# Side-chain swaps in a minibinder against ribosomal protein eL31

The target was large ribosomal subunit protein eL31.

Target sequence: MAPLKKGGEKKKGRSAINEVVTREYTINVHKRIHGISFKKRAPRAIKEIRKFAMKEMGTPDVRIDTRLNKAVWAKGVRNVPYRMRVRLSRKRNEDEDSPNKLYTLVTYVPVTTYKGLQTVNVDEN

Starting binder: GLVDRVRAELRPLFAEAFEAEDDEEFDRLLDEAHERAAAATRRRAPGLSDEEVEEVVYRVGQLVFQGQ

Folding the sequences together gives this model.
């Protein structure tokens, strides 16, 4: 009997780089800020979230929504959240002066639990 | 206000730190931004305690990252 393939296929199919798309992710902030002094954790968390969004959406232009920034900083320097639900939206850049045709907006999704949350596409047509 | 003036002075350095791709460069620039923001705060408001200076620096960082 030939073995059945058991590859990891947890990711949804990727959109073409030119397409508008929105996905929700849970990001593990804790592992990205481990070992960093308290005063640097919030800025580092934002940087790591930007890196994550650049990788997942393929755009160098990543913009952090004000509410996400506030959520990261809200509990003070010692209490940067360990996990965050974020929404990554790749959008067309309306500014013709921008060198990039697309950008990614990262927004905060407040949740009461992370149980069962997975990466999902969000239709915003 | 004091926070707004320190932010205006240090925004380029915080922005440079935020844009750094290398993690060691990010940490170095952020350390420098924190030190310079504290110095600017003390220069502009010499009567503040160390704790009050740290509060100003924390808020400057928050606002710069908010306004990118």

All structures and outcomes here were predicted rather than measured, and real binding may differ.

## Variant 1: Phe65Gln

The predicted change in binding for Phe65Gln was a decrease. The swap replaced an aromatic ring on binder helix 3 with a polar amide. Neither version could be placed reliably on the target, so no contacts explained the drop. The starting sequence remained the working design.

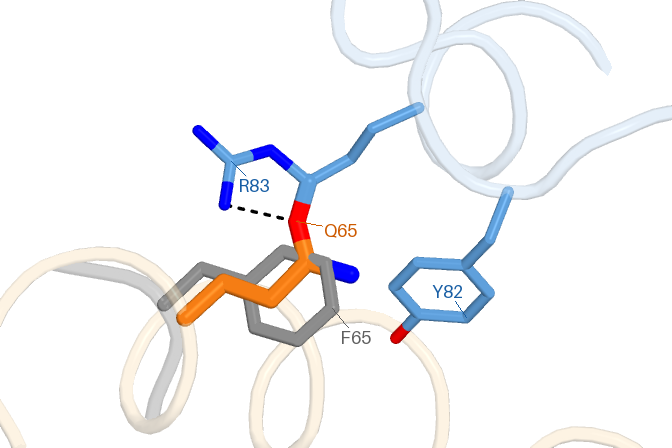
Phe65Gln near target Tyr82 and Arg83, with the old binder laid onto the new pose (old side chain gray, new one orange, target residues blue). Here and below, any dashes link polar atoms that lie close in one sampled model; some don't hold up in repeat predictions, and the text doesn't count them.

## Variant 2: His34Tyr

Under His34Tyr, interaction with the target was predicted to be favoured. The binder now took a defined position, with Tyr34 on helix 2 resting against target Lys39 and hydrogen bonding to its backbone. Tyrosine's longer reach and terminal hydroxyl probably helped anchor this target loop. The variant became the working design.

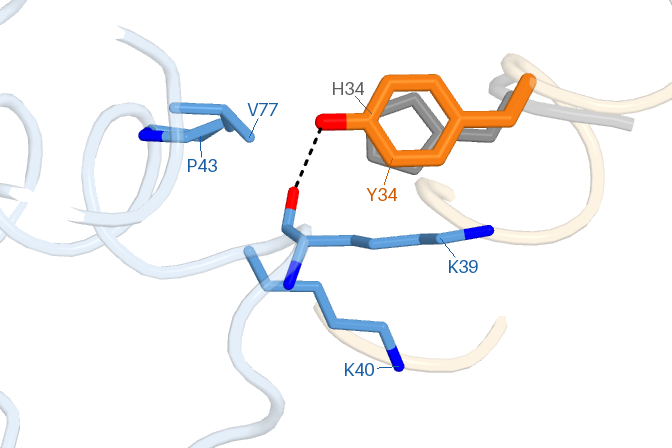
His34Tyr with target Lys39, Lys40, Pro43 and Val77.

## Variant 3: Leu30Trp

The Leu30Trp variant was about level with the working design in predicted binding. On helix 2, Leu30 had lain against target Lys40 and Pro43. Tryptophan kept those contacts, reached target Trp73 and hydrogen bonded to the backbone of target Lys39, while binder Tyr58 gained a bond to the backbone of target Gly76.

However, binder Tyr34 lost its bond to Lys39, the backbone of binder Asp27 released Lys40, and binder Phe18 left target Lys47. Gains and losses apparently cancelled, and leucine stayed.

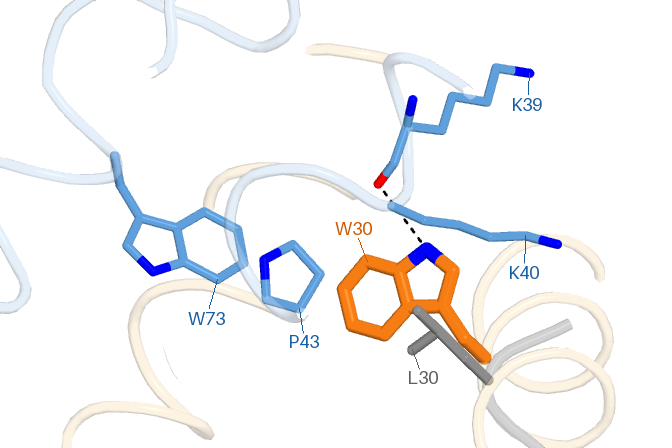
Leu30Trp with target Lys39, Lys40, Pro43 and Trp73.

## Variant 4: Leu30Tyr

Leu30Tyr left predicted binding essentially unchanged. Tyrosine preserved leucine's contacts and bonded to the backbone of target Lys39, but binder Tyr34 and Asp27 again lost their hydrogen bonds. Positions 30 and 34 may have competed for the same stretch of target backbone. The swap was not kept.

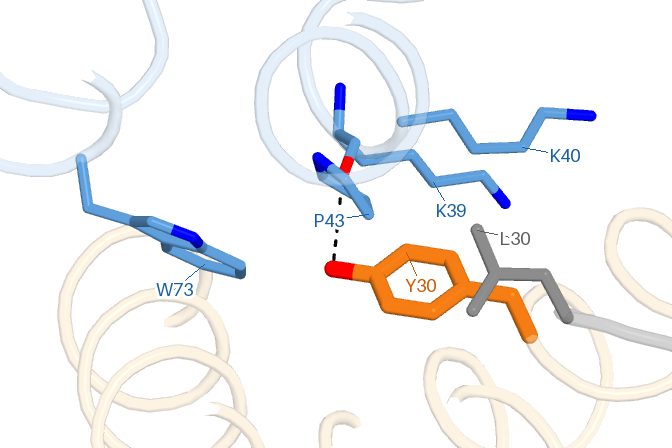
Leu30Tyr with target Lys39, Lys40, Pro43 and Trp73.

## Variant 5: Leu30Val

For Leu30Val, the computed change in binding was a large decrease. The binder no longer had a dependable placement. Since leucine and both larger rings had been tolerated, valine was probably too short to cover target Lys40 and Pro43. Its branching next to the backbone may also have suited the helix poorly.

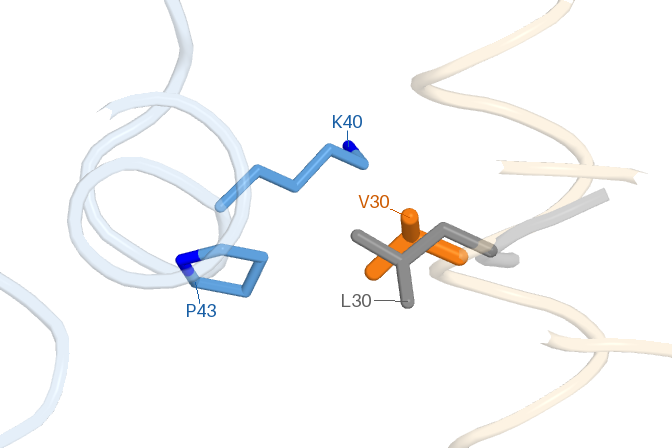
Leu30Val with target Lys40 and Pro43.

## Variant 6: Asp27Val

With Asp27Val, the modelled interaction was strongly disfavoured. Asp27, on helix 2, had formed salt bridges with target Lys40 and Arg44, and its backbone had hydrogen bonded to Lys40. Valine offered no negative charge to this basic patch, a likely reason that the binder's position became uncertain.

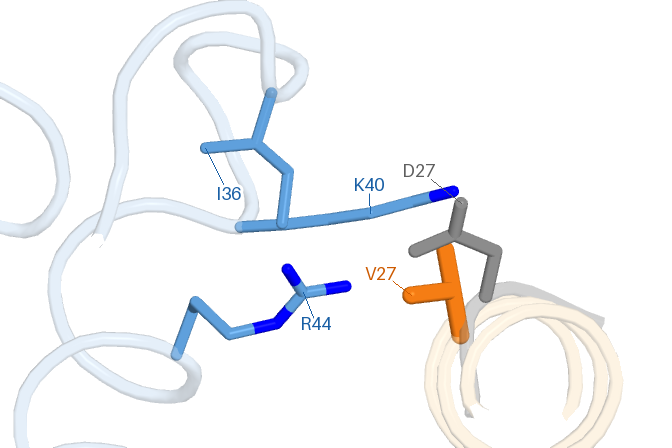
Asp27Val laid onto the earlier pose, with target Ile36, Lys40 and Arg44.

## Variant 7: Phe26Arg/Gln66Met

The Phe26Arg/Gln66Met variant was predicted to bind far more weakly than the working design. Phe26, on helix 2, had nestled among target Pro43, Arg44 and Lys47. Gln66, on helix 3, had hydrogen bonded to target Thr66 and touched target Asn69. No reliable complex emerged after the swaps. Arginine may have been repelled by the basic surface, and methionine lacked glutamine's amide, but the effects could not be separated.

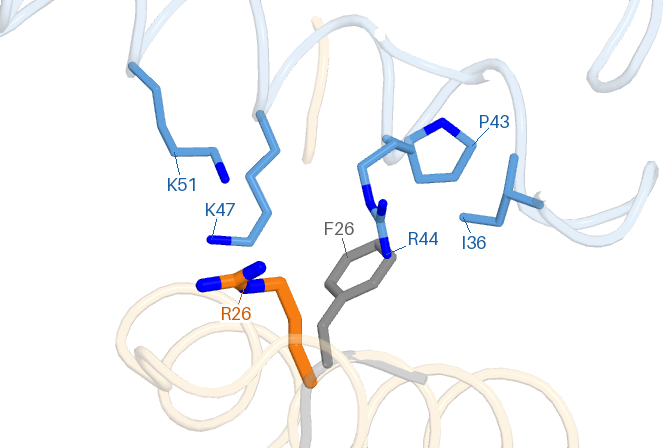
Phe26Arg laid onto the earlier pose, with target Pro43, Arg44, Lys47 and Lys51.

## Variant 8: Phe26Ile

Phe26Ile left the design a much weaker binder in the prediction, with no settled position. Isoleucine kept the site hydrophobic, so that property alone seemed insufficient. A broad, flat ring probably fitted better against target Pro43 and the hydrocarbon stems of Arg44 and Lys47.

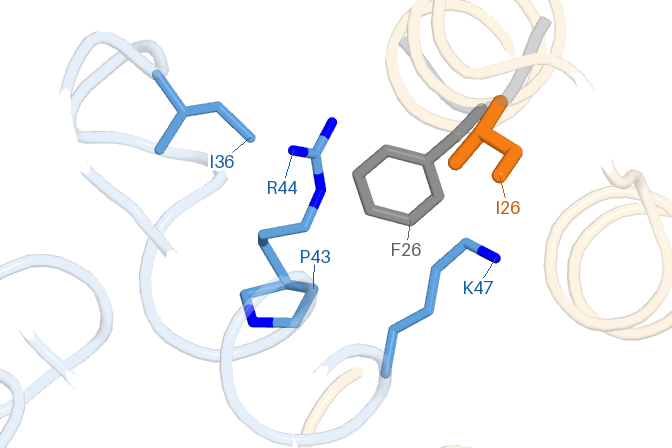
Phe26Ile laid onto the earlier pose, with target Ile36, Pro43, Arg44 and Lys47.

## Variant 9: Asp27Ser

The expected effect of Asp27Ser was a steep fall in binding. Serine was small and polar but could not replace the salt bridges to target Lys40 and Arg44, and the placement again became unreliable. Together with the valine result, this suggested that position 27 needed the charge itself.

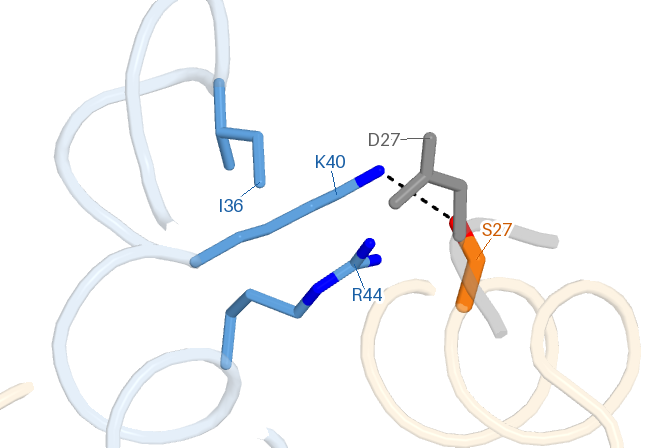
Asp27Ser with target Ile36, Lys40 and Arg44.

## Variant 10: Gln62Ile

Under Gln62Ile, interaction was predicted to be disfavoured. Gln62, on helix 3, had leaned on target Trp73, whereas the variant could not be positioned with confidence. Although isoleucine was more hydrophobic, a longer, flexible side chain may have lain more easily along the indole ring. The working design still carried only His34Tyr.

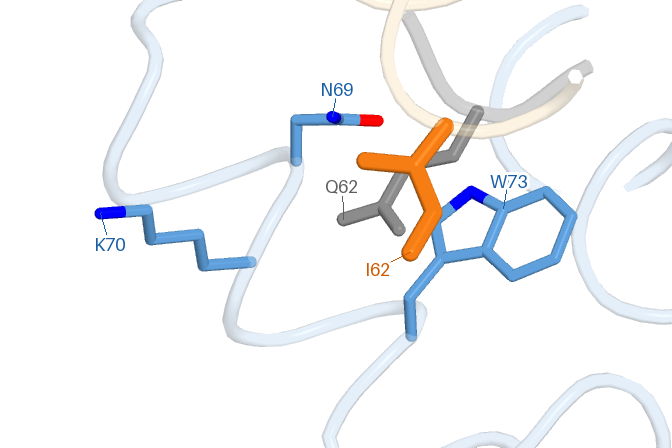
Gln62Ile laid onto the earlier pose, with target Asn69, Lys70 and Trp73.

## Variant 11: Tyr58Met/Gln66Leu

The Tyr58Met/Gln66Leu variant was a weaker predicted binder than the working design. On helix 3, Met58 kept tyrosine's contact with target Val77 and added Lys39. Leu66 still touched target Asn69 but lost glutamine's contact and hydrogen bond with Thr66. Elsewhere, binder Phe65 reached target Trp73, while binder Asp27 lost its bonds to target Lys40 and binder Phe18 left target Lys47. The polar losses may have outweighed the new packing, though neither swap could be blamed individually.

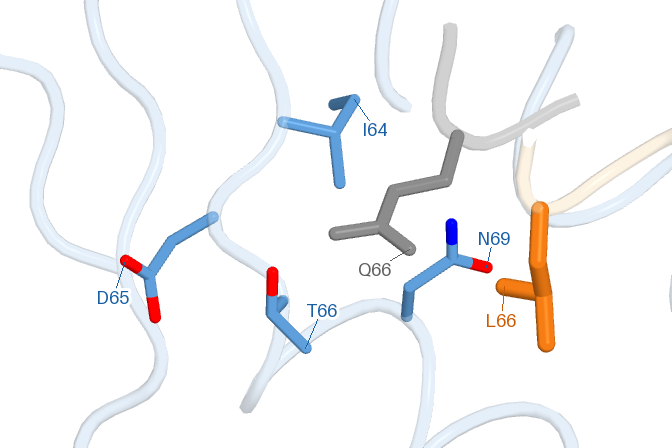
Gln66Leu with target Ile64, Asp65, Thr66 and Asn69.

## Variant 12: Glu19Thr

Glu19Thr left computed binding about the same. Glu19, on helix 1, had only grazed target Arg50, and threonine found no steady partner, so this peripheral position probably contributed little. Binder Asp23 gained a salt bridge to target Lys47, while binder Phe18 left that lysine and binder Gln66 lost its bond to target Thr66. The swap was not carried forward.

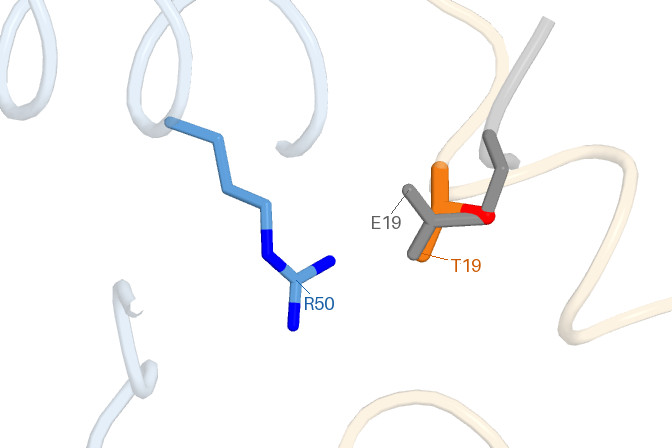
Glu19Thr with target Arg50.

## Variant 13: Glu21Arg/Asp27Ile

The predicted change for Glu21Arg/Asp27Ile was a large decrease in binding, and no trustworthy pose remained. Glu21, in a binder loop, had merely brushed target Lys47. Losing the Asp27 salt bridges was the likelier cause, given the single swaps there, although a new positive charge near Lys47 could have contributed.

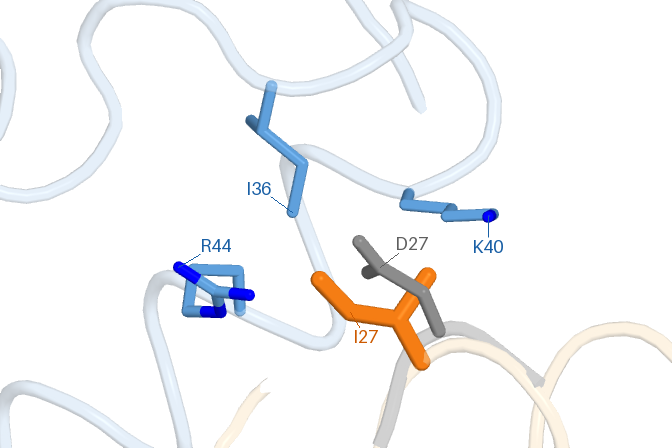
Asp27Ile laid onto the earlier pose, with target Ile36, Lys40 and Arg44.

## Variant 14: Gln62Lys/Phe65Gln

Under Gln62Lys/Phe65Gln, the modelled interaction was strongly favoured. Lys62 lay against target Trp73, as glutamine had. Phe65 had contacted only target Pro43, but Gln65 fitted against both Pro43 and Ile46 and hydrogen bonded to the Pro43 backbone and to Trp73. Its own backbone bonded to target Asn69.

Elsewhere, target Lys47 gained a salt bridge with binder Asp23 and a hydrogen bond with the backbone of binder Glu21. Binder Phe18 moved from target Lys47 and Arg50 to Pro43, and binder Asp27 lost its backbone bond to target Lys40.

An amide able to both donate and accept hydrogen bonds plausibly suited the site around position 65. Yet Phe65Gln alone had lowered predicted binding in the starting design, so any benefit may have depended on Tyr34, Lys62 or both. The pair entered the working design together.

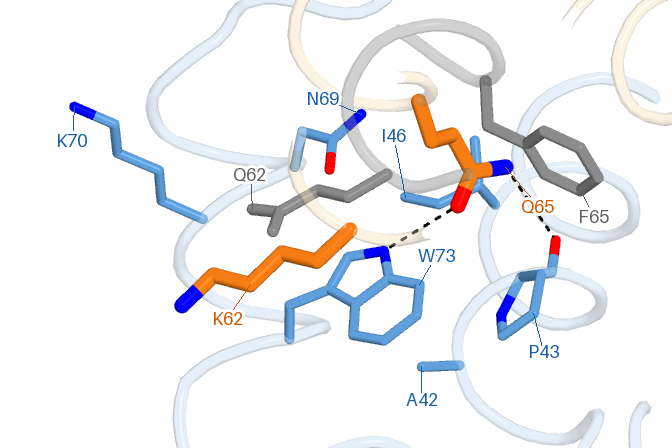
Gln62Lys/Phe65Gln with target Pro43, Ile46, Asn69, Lys70 and Trp73.

## Variant 15: Phe26Lys/Tyr58Ala

The Phe26Lys/Tyr58Ala variant was expected to bind far more weakly than the new working design, and its placement was uncertain. Lysine put a positive charge where Phe26 had met target Pro43, Arg44 and Lys47. Alanine removed the ring that had rested on target Lys39 and Val77. Either change could have been responsible.

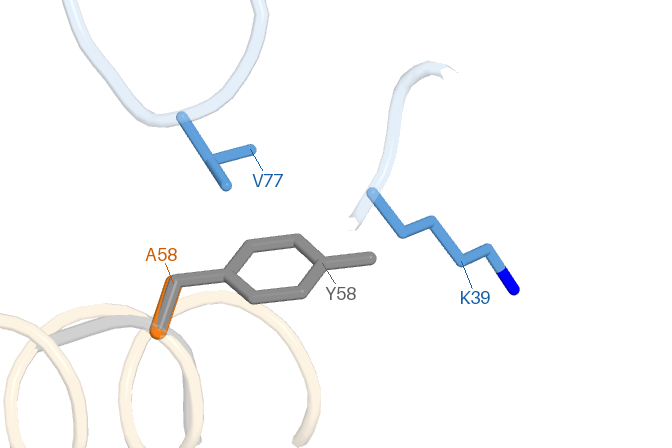
Tyr58Ala laid onto the earlier pose, with target Lys39 and Val77.

## Variant 16: Phe26Met

Phe26Met left the design a far weaker predicted binder. Methionine still touched target Pro43, Arg44 and Lys47, and the only contact lost was between binder Leu30 and target Lys40. The contacts alone hardly explained so large a drop. As with isoleucine, the missing feature may have been a rigid aromatic face.

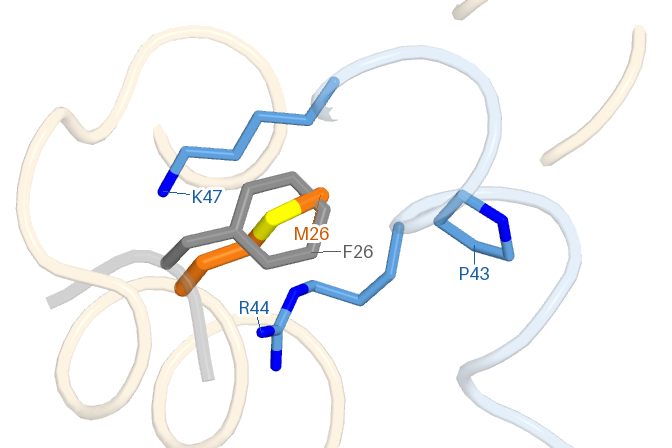
Phe26Met with target Pro43, Arg44 and Lys47.

## Variant 17: Phe26Arg/Gln65Phe

For Phe26Arg/Gln65Phe, the computed change in binding was a sharp decrease, with no well-defined complex. The swaps removed both the ring at position 26 and the glutamine that had bonded to target Pro43 and Trp73. Because every other variant lacking Phe26 had also fared badly, this one could not reveal the separate worth of Gln65. Neither swap was kept.

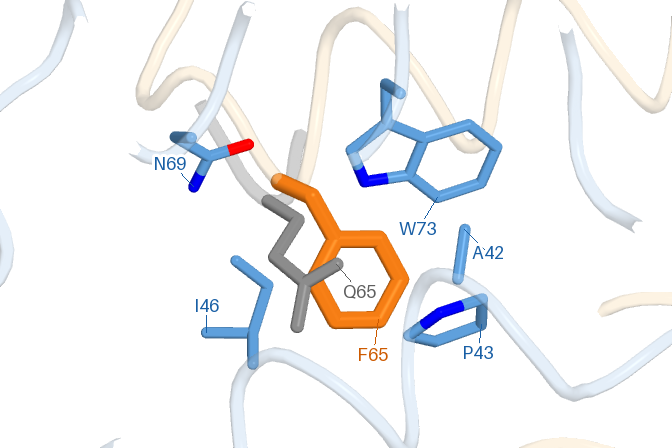
Gln65Phe laid onto the earlier pose, with target Pro43, Ile46, Asn69 and Trp73.

## The final design

The best design was variant 14, carrying His34Tyr/Gln62Lys/Phe65Gln. It was predicted to bind far better than the start, with a confidently modelled interface.

Final sequence: GLVDRVRAELRPLFAEAFEAEDDEEFDRLLDEAYERAAAATRRRAPGLSDEEVEEVVYRVGKLVQQGQ

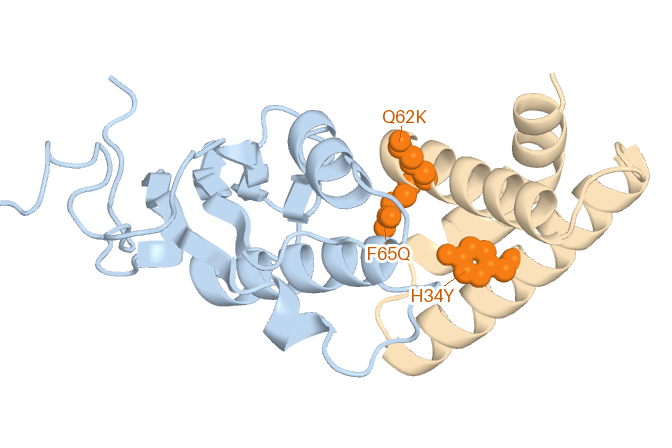
The whole final complex, with the target pale blue, the binder pale orange and the His34Tyr/Gln62Lys/Phe65Gln side chains as orange spheres.

## What the predictions favoured against eL31

On binder helix 2, the predictions favoured hydrophobic packing bordered by acids. Position 26 preferred phenylalanine against target Pro43, Arg44 and Lys47, position 30 accepted leucine or a larger aromatic, and Tyr34 held the backbone of target Lys39. In the final model, binder Asp27 paired with target Arg44. Binder Asp23, Asp31 and, on helix 3, Glu54 also formed salt bridges with the basic surface, though they were never varied.

Along helix 3, the favoured combination was a long, flexible Lys62 against target Trp73 with a hydrogen-bonding Gln65 between target Pro43 and Trp73, in a binder already carrying Tyr34. Binder Tyr58 and Gln66 added flanking contacts but were changed only in paired swaps.

The changes to avoid were replacing the ring at position 26 with an aliphatic or positive side chain, removing the negative charge at 27, and placing a short, branched residue at 30 or 62. Extra bulk at 30 merely traded one contact for another, with no predicted gain.